# Fitting a minibinder to a Leptospira regulatory protein

The chemical problem at this site was how to cover exposed hydrophobic side chains while accommodating the polar and charged groups among them. The surface, mostly helix and loop, belonged to a predicted sensory transduction regulatory protein from Leptospira, and the binder was a 73-residue miniprotein.

Target sequence: MKDILIVEDNAIVAIHLRMFLEINGYKVVGKFAKGLEAISFIESRIPDLILMDIMLDDEINGIDIVRMIRAFTQVPVIFMSALTDQETFDQLEKLSNIKLAKKPFVEDTLLQMIQSVTNS

Starting binder: QRRVRLTRAERRFFRRLMREAAEELRRRGRRIRARQYYTFYFRRDGVNIIYYLYFEIDDDGDVYYYVEAELEQ

Predicted starting complex, target first:
């Protein structure tokens, strides 16, 4: 069973994702709305995958979080975004071991992406 | 646009989702008078279906919601 962390500040989206992942045989080990709480959790326990919203109602965004954790882990990250402009795309290209999922999700497409990065 | 009926499994899913969302929003101390909505896509029988979920939380903290589904065209 693969361990997944969710970082998303919209409660309905986060609960939807957790329920979707659980139905598909994944374990959600944490669900965080705040970036610094997510970093603290990752420092203590590295999951098999992070689902990371780029836009957080926080001082730091999802890209900032991944930059910080790349100091100590290469855990796969799937970023979630409604809109990807060229500046965001350029920032993502500088990060390792990431993929981008467009919102709103098509569930089977998201599941395929999760499966591709969680193979052992 | 052509409306489709929710399956029994879909109705159970949305009921659970909205129960947990209400608990989380109450935990965060939020009250929402205005109706809100959220859309997502689900693939059923080889086609994409668009779900429109909207809800409100009344002064007592009770949640009312409605789901509409239609074929993506």
């Amino acid at each position: 069973m693969k361990d997944i962390l969710i970082v998303e500040d919209n409660a309905i989206v986060a609960i939807h994702l957790r329920m979707f992942l659980e139905i598909n045989g994944y374990k959600v080990v944490g669900k965080f709305a705040k970036g610094l709480e997510a970093i603290s959790f990752i420092e203590s326990r590295i999951p098999d995958l992070i689902l990371m919203d780029i836009m957080l109602d926080d001082e730091i965004n999802g890209i900032d979080i991944v930059r910080m954790i790349r100091a100590f882990t290469q855990v796969p990250v799937i970023f979630m975004s409604a809109l990807t402009d060229q500046e965001t795309f350029d920032q993502l290209e500088k990060l390792s071991n990431i993929k981008l999922a467009k919102k709103p999700f098509v569930e089977d497409t998201l599941l395929q992406m999760i499966q591709s990065v969680t193979n052992s | 646009q052509r409306r489709v009926r929710l399956t029994r499994a879909e109705r159970r899913f949305f009921r659970r989702l909205m129960r947990e969302a209400a608990e989380e929003l109450r935990r965060r101390g939020r009250r929402i008078r205005a109706r809100q909505y959220y859309t997502f896509y689900f693939r059923r029988d080889g086609v994409n279906i668009i779900y429109y979920l909207y809800f409100e939380i009344d002064d007592d903290g009770d949640v009312y919601y409605y789901v509409e589904a239609e074929l993506e065209q």

In the starting model, the binder's first helix lay against target A11, I12, I15, H16, M19 and I23, while its first strand reached the target's P104 to D108 stretch. Each candidate was made from the best design so far, the current lead, and compared with it. All structures and changes in binding were computed, and none was measured.

## R11E

Judged against the starting design, R11E conferred no change in predicted binding. This position on the binder's first helix made no steady target contact as either arginine or glutamate, which probably explains why reversing its charge mattered so little. The replacement was set aside.

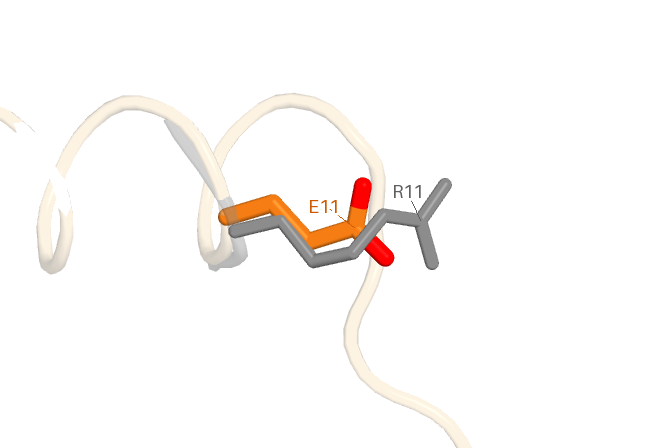
R11E is shown with no target residue near enough to draw; in the close-ups, old side chains are gray, new ones orange and target residues blue. Here and below, any dashes link polar atoms that lie close in one sampled model; the text goes by what most predictions agree on, which may be fewer bonds.

## L17F

The L17F change seemed to hurt predicted binding. From the first helix, leucine had rested against target I15, H16 and M19. Phenylalanine kept these and reached I12, but binder E20 lost target I15, binder Y38 lost target V13, and binder R28 gave up its hydrogen bond to the target's D9 backbone. Although binder E24 picked up target I15, the ring may have been too bulky for its neighbors to stay seated. Leucine remained.

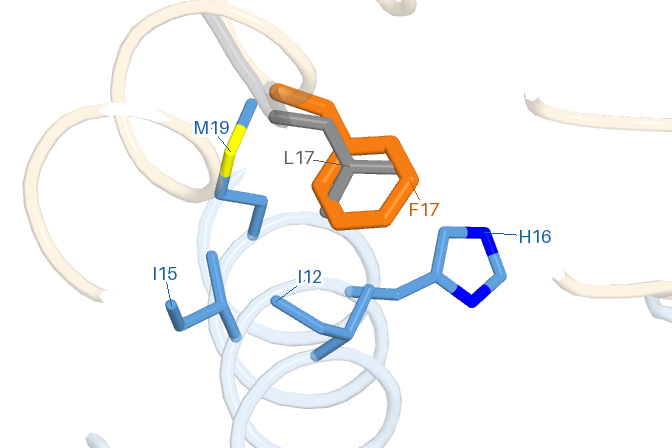
L17F is shown with target I12, I15, H16 and M19.

## F55L

For F55L, the predicted outcome was a large gain of affinity. Both side chains, on the binder's second strand, touched target I12. With leucine, binder A21 reached target A11 and binder E24 formed a salt bridge with target K31. That came with costs: binder R27 approached the like charge of K31, and binder R43 lost its packing and salt bridge with target D108.

The smaller, more flexible side chain plausibly let the binder settle differently around target I12. This candidate became the current lead.

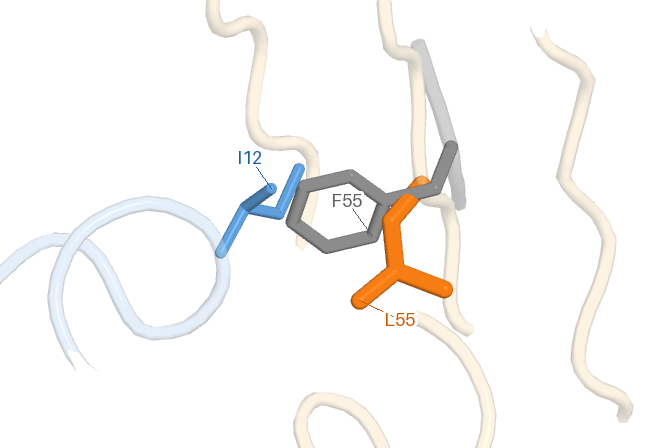
F55L is shown beside target I12, with the old binder laid onto the new pose.

## R19D, I32K and T39E

Under R19D, I32K and T39E together, predicted affinity went up. Binder positions 19, in the first helix, and 32, in a loop, had no steady target contact before or after. Position 39, on the first strand, lay against target P104 as either residue, and binder L17 gained contact with target I12. These contacts did little to explain the gain, and no single replacement could be credited. All three were carried forward.

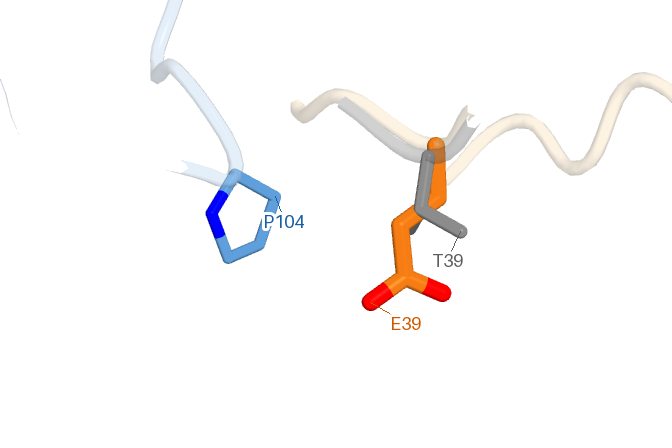
T39E is shown with target P104.

## L55A

Compared with the current lead, L55A conferred greatly diminished binding in the prediction. Where leucine had packed against target I12, alanine only grazed it. The salt bridge from binder E24 to target K31 disappeared, as did binder L25's contact with target A11 and binder Q36's hydrogen bond to the target's I12 backbone.

Smaller was therefore not always better. Position 55 apparently needed enough hydrocarbon to support target I12, without the bulk of a ring. Leucine stayed.

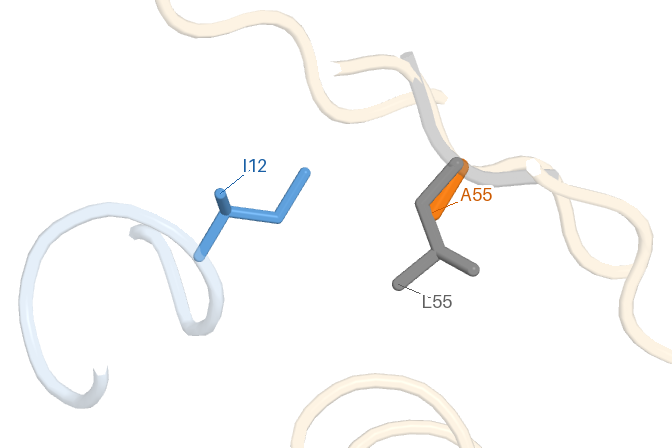
L55A is shown with target I12.

## L17I

The L17I change seemed to do nothing to predicted binding. Isoleucine covered the same target residues as leucine, I12, I15, H16 and M19, although binder E24 slipped off target A11. An aliphatic side chain of the same size appeared to serve equally well despite its different branching. The current lead was unchanged.

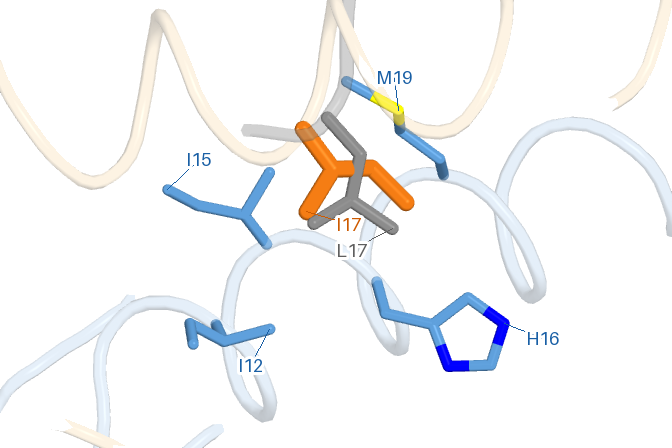
L17I is shown with target I12, I15, H16 and M19.

## F42R

For F42R, the calculation gave a gain of affinity. Phenylalanine, on the first strand, had scarcely reached target E107, whereas arginine lay along it and formed a salt bridge. Elsewhere, binder F13 gained contact with target I23, and binder R16 drew near the like charge of target R18.

A long, positive side chain is a natural partner for an exposed carboxylate, and this pairing was the likeliest source of the gain. The candidate became the current lead.

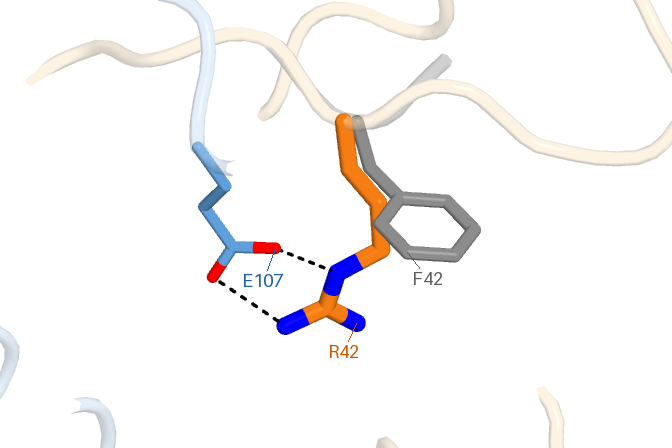
F42R is shown with target E107.

## A9R, R12A and E72A

Under A9R, R12A and E72A, predicted affinity held steady. Binder positions 9 and 12 sat in the first helix and 72 in a loop, and none engaged the target steadily in either form. Rearranging charge away from the interface seemed to offer little, and the replacements were dropped.

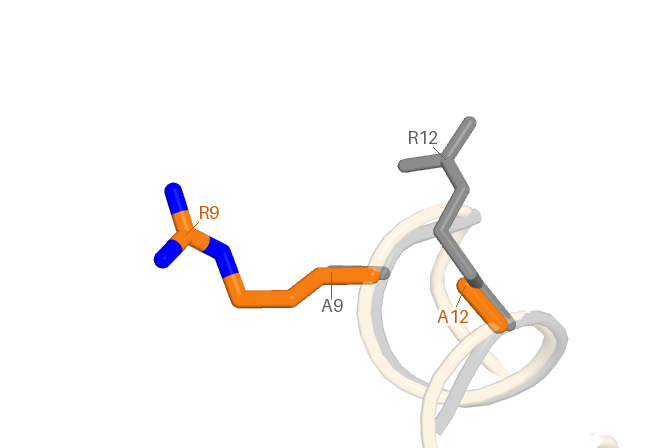
A9R and R12A are shown, with no target residue close enough to draw.

## L53Y

Against the current lead, L53Y conferred diminished predicted binding. Both leucine and tyrosine met target I12 from the second strand, but with tyrosine, binder L17 lost target I15. As at position 55, a ring beside target I12 may have crowded the surrounding packing. Leucine was retained.

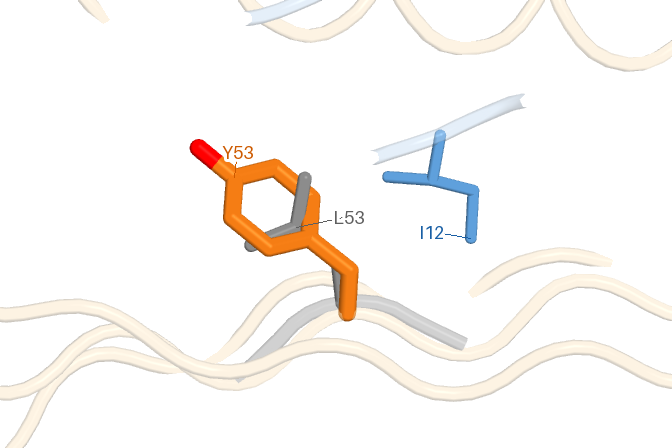
L53Y is shown with target I12.

## E20L, Y37V and L55T

Together, E20L, Y37V and L55T seemed to hurt predicted binding. On the first helix, binder L20 still touched target I15 but could not make glutamate's salt bridge to target R18, and binder R16 moved away from that arginine. On the first strand, binder V37 preserved the backbone hydrogen bond to target N10. Binder T55 still met target I12, with a shorter, more polar side chain.

The lost charge pair and the thinner hydrophobic cover were both plausible causes, but they could not be separated. The candidate was discarded.

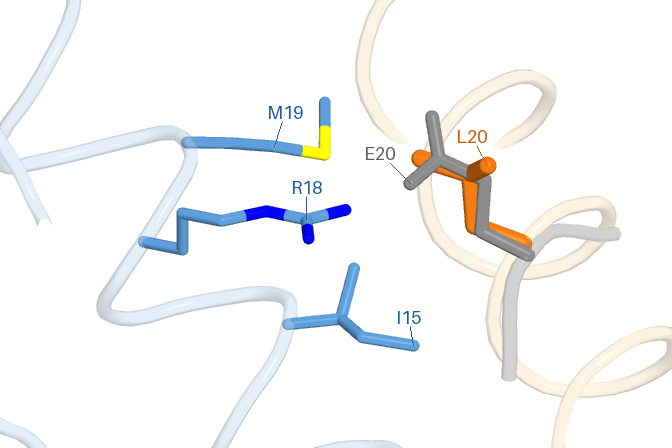
E20L is shown with target I15, R18 and M19.

## E39D, Y41F and R43H

For E39D, Y41F and R43H, all on the first strand, the prediction was no change in affinity. Binder D39 only brushed target P104 and F105, where glutamate had packed against P104. Position 43 hardly reached target D108 in either form.

Binder F41 kept tyrosine's packing against target P104, F105 and V106, along with its backbone hydrogen bonds to target F105 and E107. The hydroxyl thus looked dispensable, though it was not tested alone. None of these replacements was adopted.

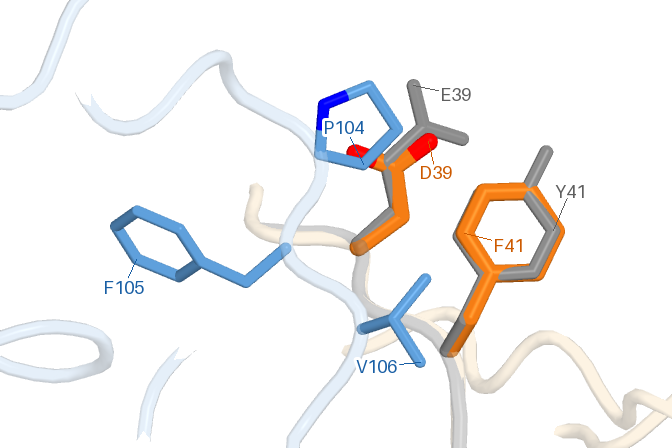
Y41F and E39D are shown with target P104, F105 and V106.

## R16W

Under R16W, computed affinity stayed level. On the first helix, tryptophan removed the like-charge encounter with target R18, kept target M19 and added target I15. However, binder F13 lost target I23, binder L17 lost target M19, and binder E20 lost its salt bridge to target R18. The gains and losses may have cancelled, and arginine stayed.

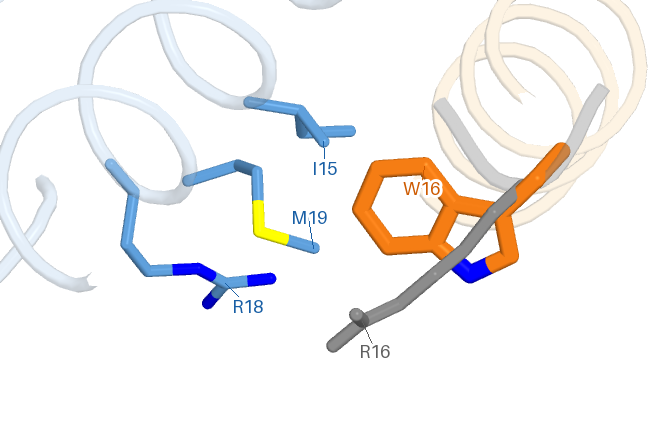
R16W is shown with target I15, R18 and M19.

## Y38M

Relative to the current lead, Y38M conferred no change in modelled binding. Tyrosine, on the first strand, had covered target I12, V13 and H16 and hydrogen-bonded to the histidine. Methionine kept the packing and extended it to target F105, but gave up that bond, while binder Q36 lost its bond to the target's D9 backbone. Broader hydrophobic contact perhaps made up for the polar losses. Tyrosine was kept.

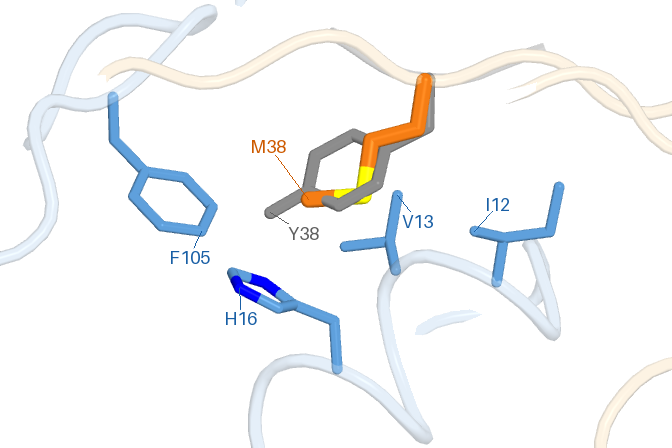
Y38M is shown with target I12, V13, H16 and F105.

## F13Y, L17I and L25R

The combination of F13Y, L17I and L25R, all in the first helix, seemed to hurt predicted binding. Binder Y13 held target H16 and M19 but lost I23. Binder I17 held target I15, H16 and M19 but lost I12, and binder R25 touched target A11 as leucine had.

Since L17I alone had been neutral in an earlier lead, suspicion fell on the hydroxyl and charge brought to hydrophobic contacts, although neither was isolated. The current lead stood.

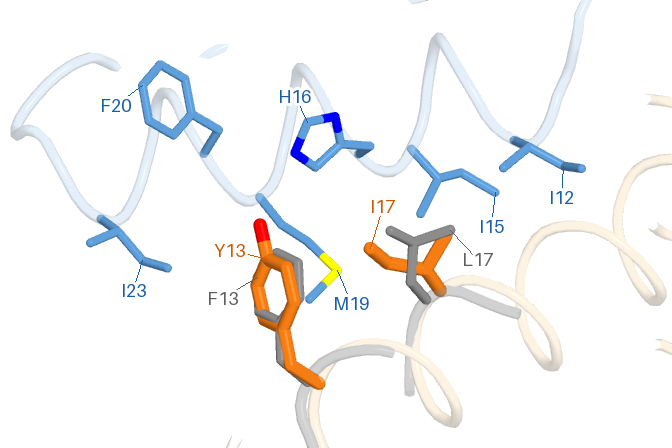
L17I and F13Y are shown with target I12, I15, H16, M19, F20 and I23.

## L17Q, A21Y and F40Y

For L17Q, A21Y and F40Y, the predicted outcome was a large loss of affinity. The binder could no longer be placed reliably, so its new contacts were unknown. In the current lead, helical L17 had covered target I12, I15, H16 and M19, and helical A21 had fitted against target A11 and I12. Binder F40, on the first strand, had met target H16 and E107.

A polar amide on the hydrophobic patch, or a ring in alanine's small space, could each have been disruptive, and the added hydroxyl at position 40 could not be excluded. The candidate was rejected.

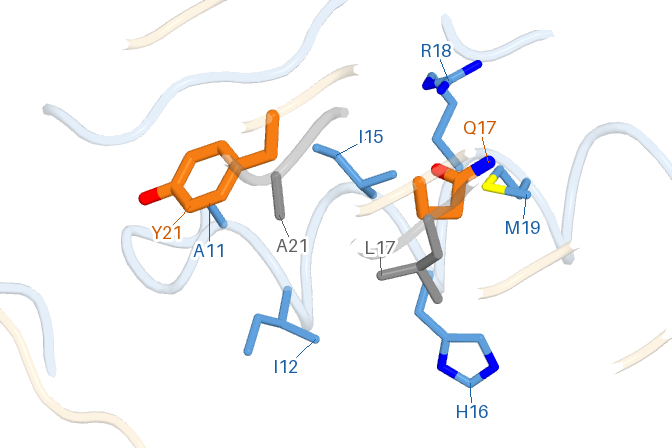
L17Q and A21Y are shown laid onto the earlier design's pose, with target A11, I12, I15, H16, R18 and M19.

## E24Y

Under E24Y, predicted affinity held steady. Glutamate, on the first helix, had touched target A11 and paired with target K31. Tyrosine traded that salt bridge for a hydrogen bond to the K31 backbone, and packed against target A11, I15 and K31. Binder A21 also gained target I15, and binder R28 gained target A33. The extra contacts apparently only offset the lost charge pair, so glutamate remained.

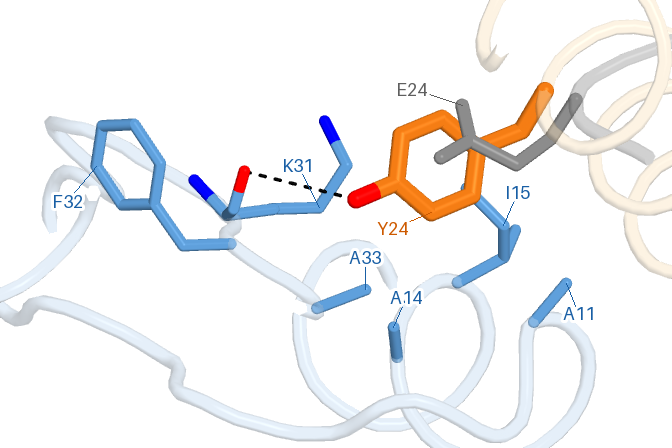
E24Y is shown with target A11, A14, I15, K31, F32 and A33.

## The resulting design

The best design carried R19D, I32K, T39E, F42R and F55L. It was predicted to bind far better than the starting design, with a confidently modelled interface.

Final binder: QRRVRLTRAERRFFRRLMDEAAEELRRRGRRKRARQYYEFYRRRDGVNIIYYLYLEIDDDGDVYYYVEAELEQ

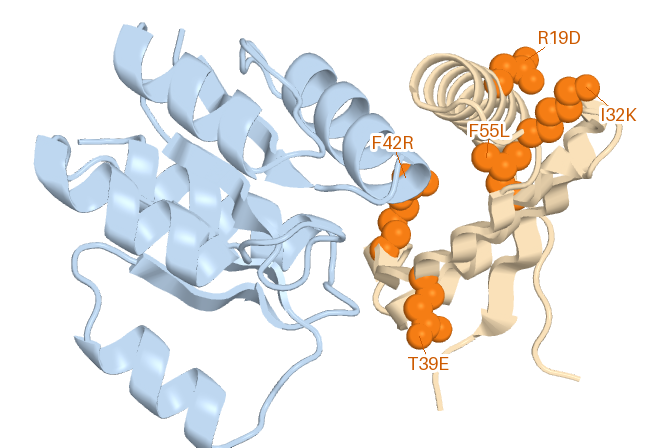
The final complex is shown with the target pale blue, the binder pale orange and the side chains that differ from the start as orange spheres.

## What this target wanted

The predictions favored closely fitted aliphatic side chains around target I12 and its helix: leucine at binder positions 53 and 55, and leucine or isoleucine at 17. Aromatic rings fared worse at all three, and alanine at 55 fared far worse. Binder F13, A21 and L25 extended this hydrophobic face, although the case for keeping them came only from combined replacements.

Along the first strand, the favored design used binder Q36 and Y37 to hydrogen-bond with the target's D9 to I12 stretch, tyrosine at 38 to cover target I12, V13 and H16, where methionine also served, and F40 to meet target H16 and E107. An aromatic residue at 41 lay over target P104 to V106 and paired backbone to backbone with the target.

Among charged contacts, the clearest predicted benefit was arginine at binder position 42 opposite target E107. Binder E20 and E24 complemented target R18 and K31, though each bridge could be traded for other contacts without a predicted loss. Overall, the predictions favored preserving the hydrophobic fit and matching charge at its edge, while avoiding excess bulk, cavities and probably polar groups at its center.